Side-chain substitutions in a nanobody modelled against a NIPSNAP family protein

The surface this nanobody covers is built from a short loop, the helices on either side of it and the edge of a nearby strand, and it mixes charged side chains with nonpolar ones. It belongs to a NIPSNAP family protein from an unclassified Microbacterium, and the sequence may represent a single domain. All structures here are computed, so every effect on binding is a prediction and not a measurement.

Target sequence: MITCVVTYTVDPVRIEAFEEFAQAWMELVSRHGGIHHGYFLPSEGKSDEALALFTFPSFADYETYRERFGIDPEFIAADRIRDDSGCVIRYERTFMRPLLPDTAL

Starting nanobody: QVQLQESGGGLVQAGGSLRLSCAASGTILSLRTNGWYRQAPGKERELVAGISPGGFTSYADSVKSRFTISRDNAKNTVYLQMNSLKPEDTAVYYCAAKEFGDFKFAYWGQGTQVTVSS

Folding the sequences together gives this model.
Amino acid sequence: MITCVVTYTVDPVRIEAFEEFAQAWMELVSRHGGIHHGYFLPSEGKSDEALALFTFPSFADYETYRERFGIDPEFIAADRIRDDSGCVIRYERTFMRPLLPDTAL
Amino acid sequence: QVQLQESGGGLVQAGGSLRLSCAASGTILSLRTNGWYRQAPGKERELVAGISPGGFTSYADSVKSRFTISRDNAKNTVYLQMNSLKPEDTAVYYCAAKEFGDFKFAYWGQGTQVTVSS
């Protein structure tokens, strides 16, 4: 199993658009073989940092999900929420081995 | 330096067919996601067809079953076969490519005009 960790720099005045994008993207991950652990939004500390975590059974499963980027209509619709609003300034993806609580069994 | 060059556009009567080609230099198209976009006068540029490195294909609803995207890896070329053409298919058609992991297309051709007369 592999966890994709996405760190976002968001525009704080556009946080509502970011939330809309996040809701759409959680569904895309779930429909395409992943388990989404949620988006984590600014509360205390930096006003412009957000985090998302989602897990795939393998890198091969992650690659299959990524095949749709930029060409699948549902992915394009979610891209437009992010891009038209400018809510994401930058992002990074890092892959980690998950250690999940037993309640996930 | 990445360059994409479209060819195969022109004037065709409704119901006819055209095949667009996109030859690439400075990149290997099979390692990228490839797309065909079109833009009619006064309209936004729209994705018509896409193909991923693993062979996943997608099409706009307006062109499903009429258009087919394909790739010839030996020629480093992407094609768009356009059948049963309609006047509403009239547009400038652009070849585009992006990094597999990216969301946006970063490399664009100059475009080729397709005109479908009634």

Residues are numbered sequentially along each chain, without an antibody numbering scheme. Each round alters the running best, which is initially the starting nanobody, and is compared with it.

Round 1. The substitution is Phe100→Leu, in the binder's CDR3 loop, where the ring lies against the target's Glu63, Arg66 and Glu67. The variant scores above the start and becomes the running best. Leucine gives up Glu63 but still rests on Arg66 and Glu67. Charged residues have nonpolar stems, and a compact hydrocarbon may fit against these more comfortably than a broad ring.

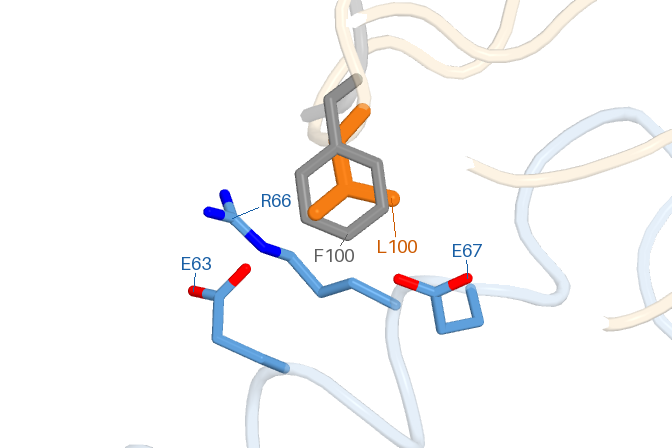
Phe100→Leu beside the target's Glu63, Arg66 and Glu67, with the old side chain gray, the new one orange and target residues blue. Throughout, dashed lines are the polar contacts of just the one model drawn; the text follows the consensus of the predictions, so the two can differ.

Round 2. Phe105→Gly removes a CDR3 ring that leans on the target's Ile71. The variant is predicted to bind much worse and is discarded. Glycine makes no steady contact, and the binder's Phe56 and Lys98 lose the target's Asp72 and Phe69, respectively. The binder's Asp102 gains a salt bridge to the target's Arg93, but its Lys104 comes near the like charge of the target's Arg82. The ring probably both covers Ile71 and steadies the surrounding interface.

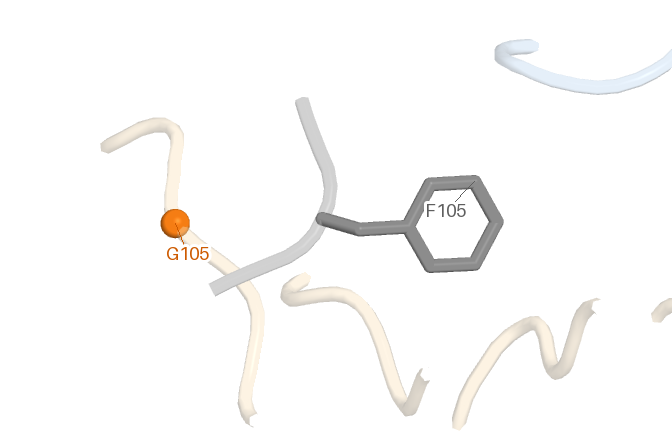
Phe105→Gly, with the old binder laid onto the new pose and no target residue near enough to draw.

Round 3. Gly50→Leu and Ser58→His in CDR2 accompany Gly101→His and Asp102→Glu in CDR3. Gly50 grazes the target's Ile71, Ser58 hydrogen-bonds to that residue's backbone, the Gly101 backbone bonds to the target's Arg93, and Asp102 brushes its Phe69. The set is computed to be strongly unfavorable and is dropped. No reliable binding arrangement emerges. Every replacement is larger, so crowding is plausible, but this round cannot locate it.

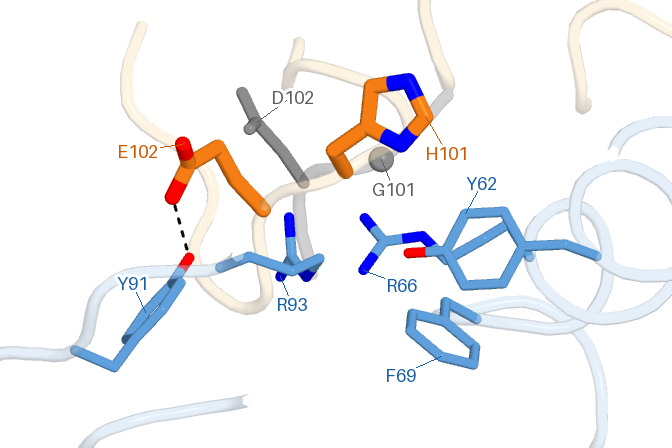
Gly101→His and Asp102→Glu with the target's Tyr62, Arg66, Phe69, Tyr91 and Arg93.

Round 4. Ser52→Thr adds a methyl group to a CDR2 residue that touches and hydrogen-bonds to the target's Glu67. The substitution is expected to hurt greatly, and serine stays. Threonine keeps both interactions, but the binder's Phe56 loses the target's Glu67 and Asp72, and its Lys98 no longer lies against the target's Phe69. The site seems too tight for a branched side chain, which may displace its neighbors.

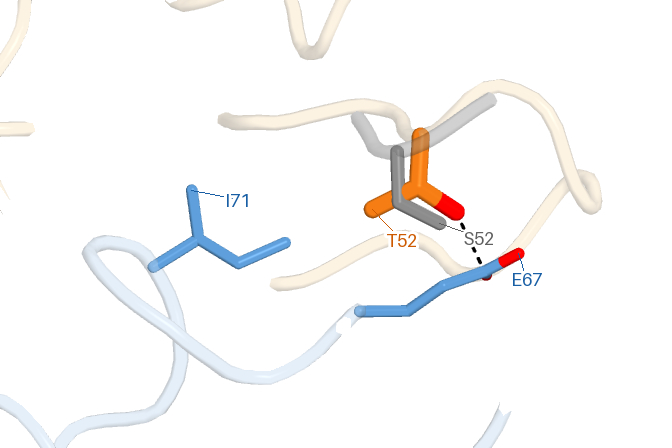
Ser52→Thr near the target's Glu67 and Ile71.

Round 5. Leu100→Tyr puts a ring with a hydroxyl where leucine meets the target's Arg66 and Glu67. The design scores below the running best, so leucine remains. Tyrosine keeps those contacts, reaches the target's Glu63, and hydrogen-bonds to Glu67 and to both the side chain and backbone of Glu63. The added contacts do not explain the decline. One possibility is that the bonds merely replace those to water, while the bulky ring fits less well.

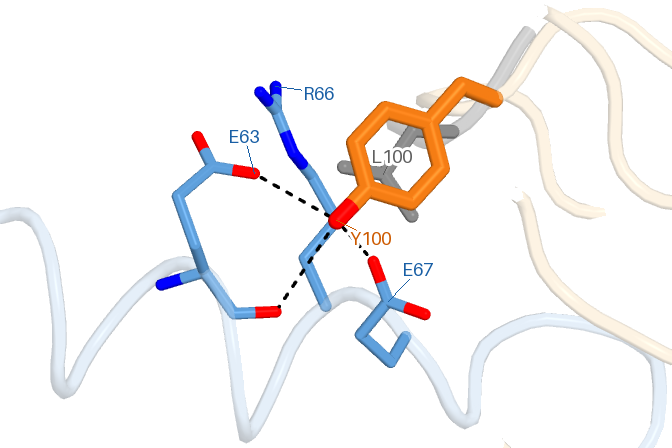
Leu100→Tyr with the target's Glu63, Arg66 and Glu67.

Round 6. Phe103→Pro replaces a CDR3 ring nestled among the target's Trp25, Phe69, Asp79, Arg82 and Tyr91. Predicted binding is worse, and the substitution is not kept. Proline only skims the target's Gly70, Asp79 and Arg82. It is probably too short to fill this largely aromatic pocket, and it also restricts the loop's backbone.

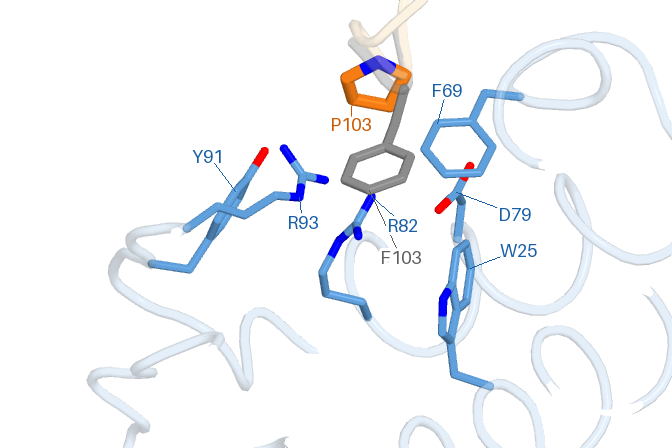
Phe103→Pro with the target's Trp25, Phe69, Asp79, Arg82, Tyr91 and Arg93.

Round 7. This round combines Ser58→Gly, Glu99→Asp, Leu100→Phe and Phe103→Pro. Ser58 bonds to the target's Ile71 backbone, Glu99 has no steady partner, Leu100 rests on the target's Arg66 and Glu67, and Phe103 fills the aromatic pocket. The variant scores far below the running best and is set aside. Gly58 and Pro103 make only glancing contacts, Asp99 makes none that last, and Phe100 keeps leucine's partners. The binder's Lys98 and Gly101 also lose the target's Phe69 and Arg93, respectively. Rounds 1 and 6 suggest that Phe100 and Pro103 both contribute, though their shares are unknown.

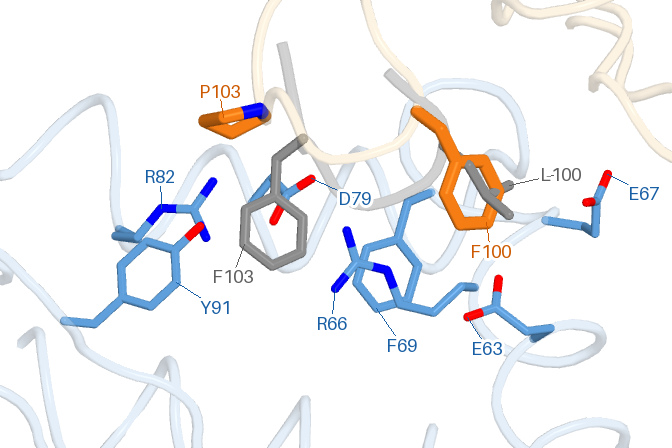
Phe103→Pro and Leu100→Phe with the target's Glu63, Arg66, Glu67, Phe69, Asp79, Arg82 and Tyr91.

Round 8. Gly50→Asp places a carboxylate where the binder lightly touches the target's Ile71. It is computed to be highly unfavorable, and glycine is retained. The complex can no longer be modelled with confidence. There may be no room for a side chain here, and a charge buried against isoleucine would add to the cost.

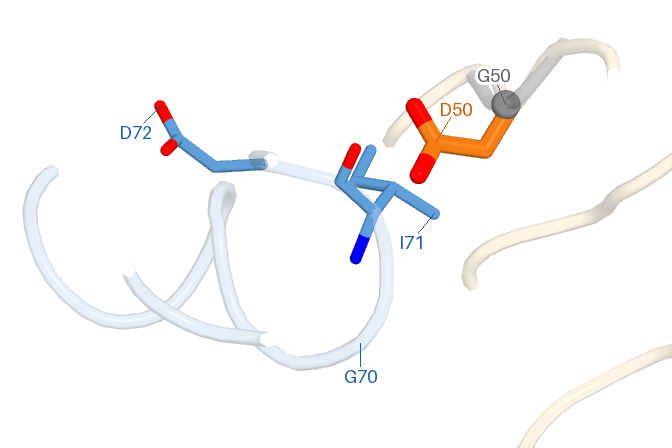
Gly50→Asp, with the variant laid onto the earlier design's pose near the target's Gly70, Ile71 and Asp72.

Round 9. Ser52→Ala, Phe56→Tyr and Ser58→Gly in CDR2 are joined by Gly101→Asp. Ser52 bonds to the target's Glu67, and Phe56 spans its Glu67, Arg68, Ile71 and Asp72. Ser58 bonds to the target's Ile71 backbone, and the Gly101 backbone to its Arg93. The variant is predicted to bind better, and all four substitutions enter the running best. Ala52 still touches Glu67, while Gly58 only grazes Ile71. Tyr56 keeps the ring's contacts and adds hydrogen bonds to Asp72 and, through its backbone, Glu67. Asp101 keeps the Arg93 bond and forms a salt bridge with the target's Arg66. Elsewhere, the binder's Leu47 reaches the target's Ile76 and its Gly55 backbone bonds to Glu67, while its Leu100 and Phe103 give up the target's Glu67 and Asp79, respectively. The new polar pairings may outweigh the lost serine bonds, but no substitution can be credited alone.

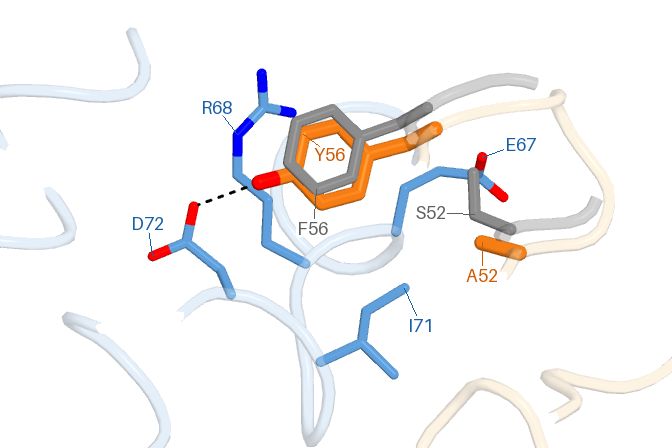
Phe56→Tyr and Ser52→Ala with the target's Glu67, Arg68, Ile71 and Asp72.

Round 10. The substitutions are Gly55→Ser, Gly58→Asn, Tyr59→Leu and Asp102→Gly. The Gly55 backbone bonds to the target's Glu67. The others make light contacts with the target: Gly58 with Ile71, Tyr59 with Ile71 and Pro73, and Asp102 with Phe69 and Tyr91. Together they are expected to hurt badly, and none is kept. Asn58 lies against Ile71 and bonds to its backbone, and the binder's Phe103 reaches the target's Arg93. However, Leu59 has no steady partner, Gly102 touches only lightly, and the backbone bonds from binder positions 55 and 56 to Glu67 disappear. The binder's Leu47 and Leu100 also lose the target's Ile76 and Arg66, respectively. A reshaped CDR2 turn is one possible cause.

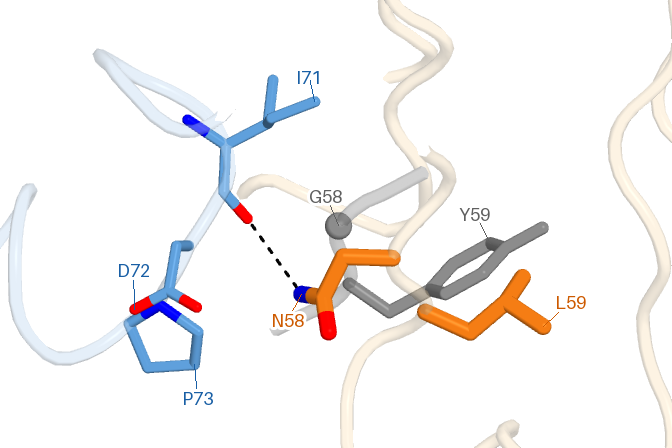
Gly58→Asn and Tyr59→Leu with the target's Ile71, Asp72 and Pro73.

Round 11. Phe103→Tyr adds a hydroxyl to the ring that sits among the target's Trp25, Phe69, Arg82 and Tyr91. The variant scores below the running best, which keeps phenylalanine. Tyrosine preserves these contacts and bonds to the target's Arg93, but the binder's Lys104 loses the target's Asp83. Together with round 6, this suggests a pocket that suits a plain aromatic ring, where making room for a hydroxyl may shift the loop.

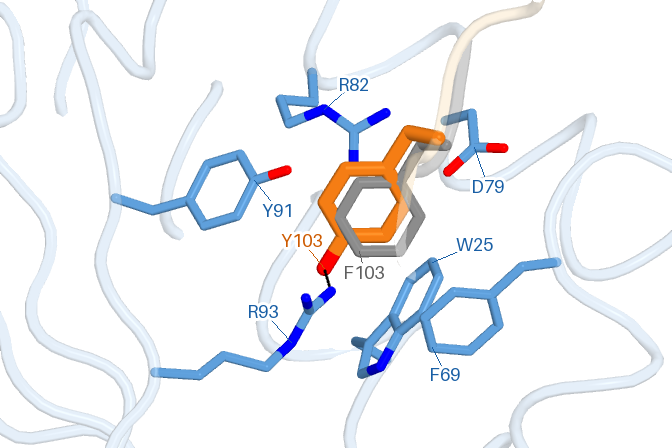
Phe103→Tyr with the target's Trp25, Phe69, Asp79, Arg82, Tyr91 and Arg93.

Round 12. Phe105→Tyr makes the same chemical change to the ring lying over the target's Gly70 and Ile71. It is computed to be unfavorable and is not adopted. Tyrosine touches Gly70 and bonds to its backbone, but leaves Ile71. As in round 2, the likely cost is the loss of nonpolar contact with that isoleucine.

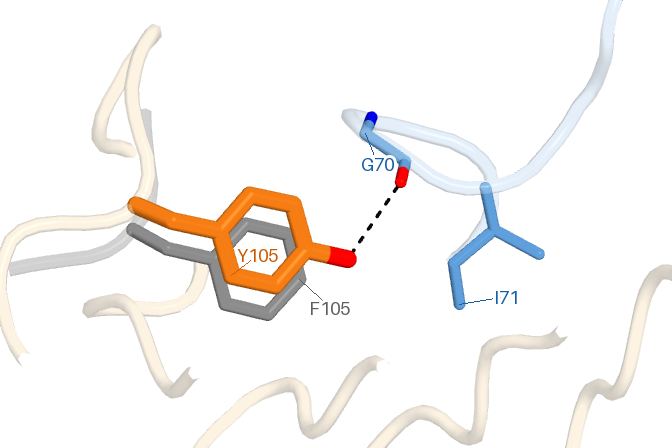
Phe105→Tyr beside the target's Gly70 and Ile71.

Round 13. Thr33→Pro in CDR1 comes with Pro53→Ile, Gly58→Ala and Phe105→Val. Thr33 presses on the target's Ile71, Phe105 covers its Gly70 and Ile71, and Pro53 and Gly58 brush its Glu67 and Ile71, respectively. Predicted binding is far worse, and the running best stands. Ala58 now meets the target's Ile71 and Asp72, but Pro33 and Ile53 touch only lightly and Val105 has no steady contact. The binder's Lys98 trades the target's Phe69 for a bond to the Gly70 backbone, its Phe103 also reaches Gly70, and its Tyr56 loses the backbone bond to Glu67. Uncovering Ile71 would fit earlier rounds, although the substitutions are not separated.

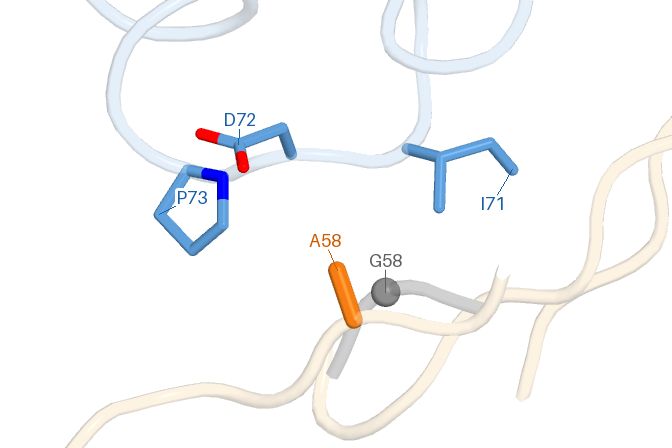
Gly58→Ala with the target's Ile71, Asp72 and Pro73.

Round 14. Ile51→Val, Tyr56→Gly, Leu100→Ser and Phe103→Tyr are made together. Ile51 skims the target's Ile71, Tyr56 spans its Glu67, Arg68, Ile71 and Asp72, Leu100 rests on its Arg66, and Phe103 occupies the pocket. The design scores far below the running best and is discarded. The model finds no dependable placement for it. Removing a broad ring and a nonpolar contact may compound the cost already predicted for Tyr103.

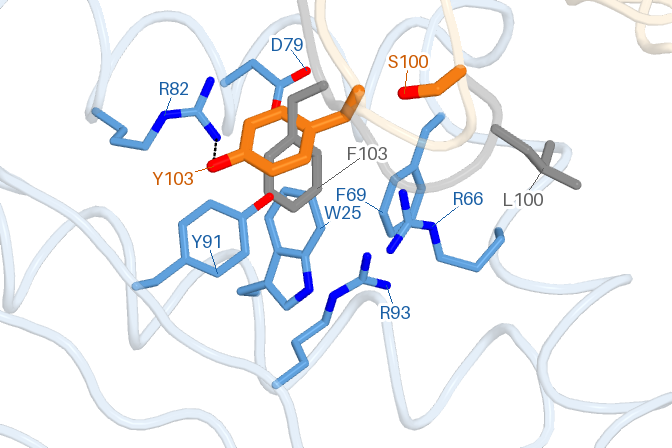
Phe103→Tyr and Leu100→Ser with the target's Trp25, Arg66, Phe69, Asp79, Arg82, Tyr91 and Arg93.

Round 15. Leu100→Asp puts a negative charge on the residue that leans against the target's Arg66. The substitution is expected to hurt, and leucine stays. Aspartate forms no salt bridge, nor any steady contact. Packing also lapses between the binder's Lys98, Phe103 and Phe105 and the target's Phe69, Trp25 and Ile71, respectively. The position appears to prefer a nonpolar group, and the target's nearby Glu63 and Glu67 may repel an acid.

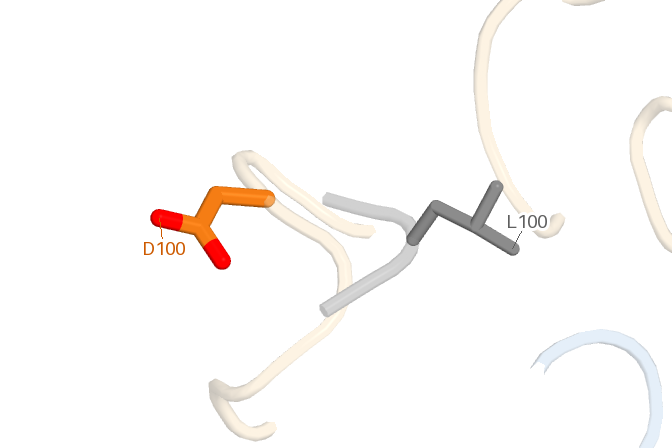
Leu100→Asp, with the old binder laid onto the new pose and no target residue within drawing range.

Round 16. Gly50→Leu is now made alone, at the glycine that grazes the target's Ile71. The variant is predicted to bind far worse and is dropped. Again, no trustworthy complex results. Since a charged and a nonpolar side chain fare alike here, lack of space is the simplest inference. This substitution could by itself account for round 3.

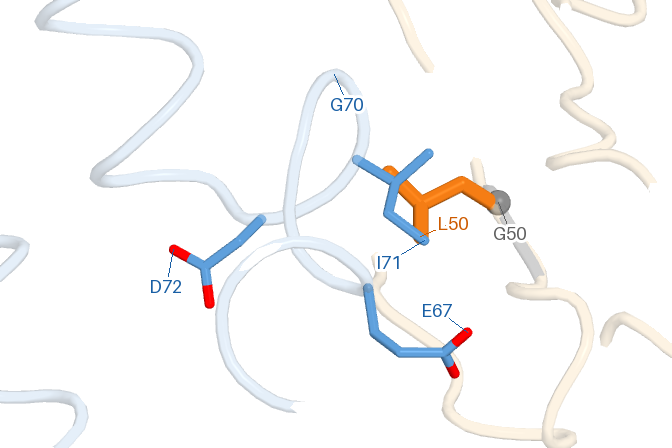
Gly50→Leu, with the variant laid onto the earlier design's pose near the target's Glu67, Gly70, Ile71 and Asp72.

Round 17. The set is Ala52→Ser, Tyr56→Leu, Phe103→Pro and Lys104→Arg. Ala52 touches the target's Glu67, Tyr56 lies along its stretch from Glu67 to Asp72, Phe103 fills the pocket, and Lys104 meets its Asp83. The combination is computed to be very unfavorable and is not carried forward. Its position on the target is too uncertain for contacts to be read. Losing an aromatic ring from both CDR2 and CDR3 is a plausible cause, but not an isolated one.

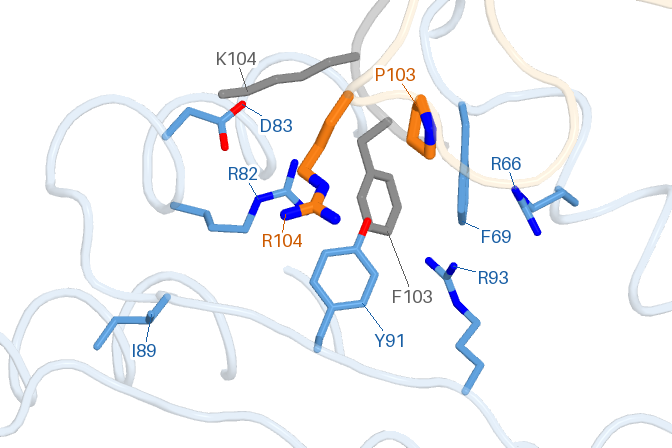
Phe103→Pro and Lys104→Arg with the target's Arg66, Phe69, Arg82, Asp83, Ile89, Tyr91 and Arg93.

Round 18. Ile51→Val, Tyr56→Val, Tyr59→Phe and Asp102→Glu are combined. Tyr56 covers the target's Glu67, Arg68, Ile71 and Asp72, while the others just brush the target: Ile51 at Ile71, Tyr59 at Ile71 and Pro73, and Asp102 at Phe69 and Tyr91. The variant scores below the running best, which is unchanged. Val51 and Phe59 keep their light contacts, Glu102 bonds to Tyr91, and the binder's Leu100 regains Glu67. Val56 holds Glu67 and Arg68 but falls short of Ile71 and Asp72, which makes it the likeliest source of the decline.

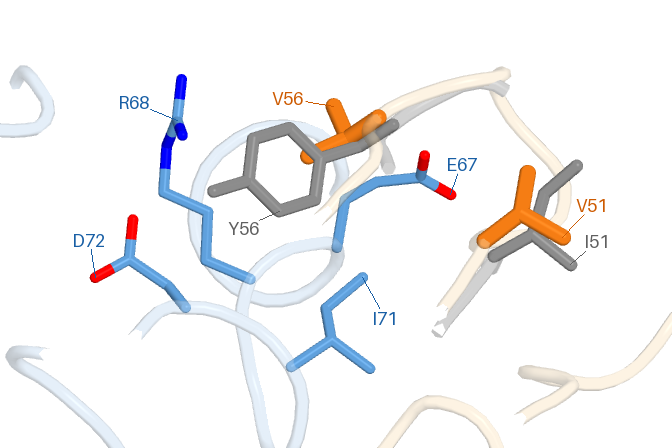
Tyr56→Val and Ile51→Val with the target's Glu67, Arg68, Ile71 and Asp72.

Round 19. Leu100→Pro introduces a ring-closed residue where leucine rests on the target's Arg66. The substitution is expected to help, and it joins the running best. Proline has the same partner, so its contacts do not explain the gain. It is compact and nonpolar, and it may also hold CDR3 in a shape that suits the target.

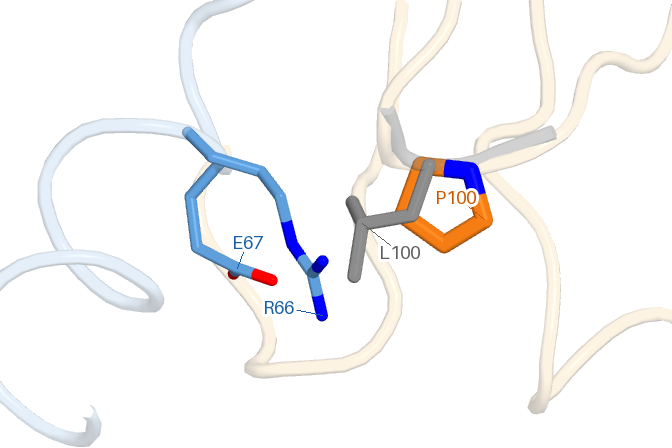
Leu100→Pro beside the target's Arg66 and Glu67.

The design from round 19 is the best overall. It carries Ser52→Ala, Phe56→Tyr, Ser58→Gly, Phe100→Pro and Gly101→Asp, and is predicted to bind far better than the start, with a confidently modelled interface.

Final nanobody: QVQLQESGGGLVQAGGSLRLSCAASGTILSLRTNGWYRQAPGKERELVAGIAPGGYTGYADSVKSRFTISRDNAKNTVYLQMNSLKPEDTAVYYCAAKEPDDFKFAYWGQGTQVTVSS

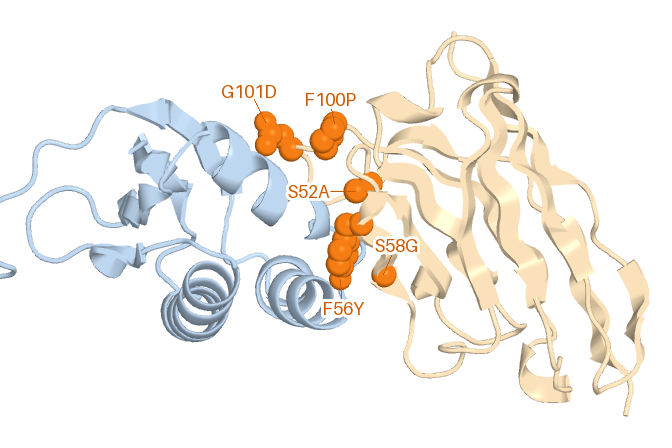
The final complex, with the target pale blue, the binder pale orange and the side chains that differ from the start shown as orange spheres.

The predictions favor a binder that encloses the target's Ile71 with Thr33, Leu47, Tyr56 and Phe105, and fills the pocket of the target's Trp25, Phe69, Arg82 and Tyr91 with Phe103. Phenylalanine is preferred at binder positions 103 and 105, and a compact nonpolar residue at 100, with proline the best of those tried. Position 50 is best left as glycine, and 52 small and unbranched.

Polar contacts surround this core in the final model. The backbone of binder residues 54 to 56 bonds to the target's Glu67, Tyr56 bonds to its Asp72, and Lys98 to its Phe69 backbone. The binder's Asp101 forms salt bridges with the target's Arg66 and Arg93 and bonds to its Tyr62, while framework Glu44 pairs with the target's Arg80. Tyrosine at 56 and an acid at 101 therefore look well suited, although they were favored only as part of a group.

The predictions argue against crowding binder positions 50 and 52, shrinking the rings at 56, 103 and 105, and placing an acid at 100. They also disfavor tyrosine at 100, 103 and 105, where each variant gains hydrogen bonding yet is predicted to bind worse.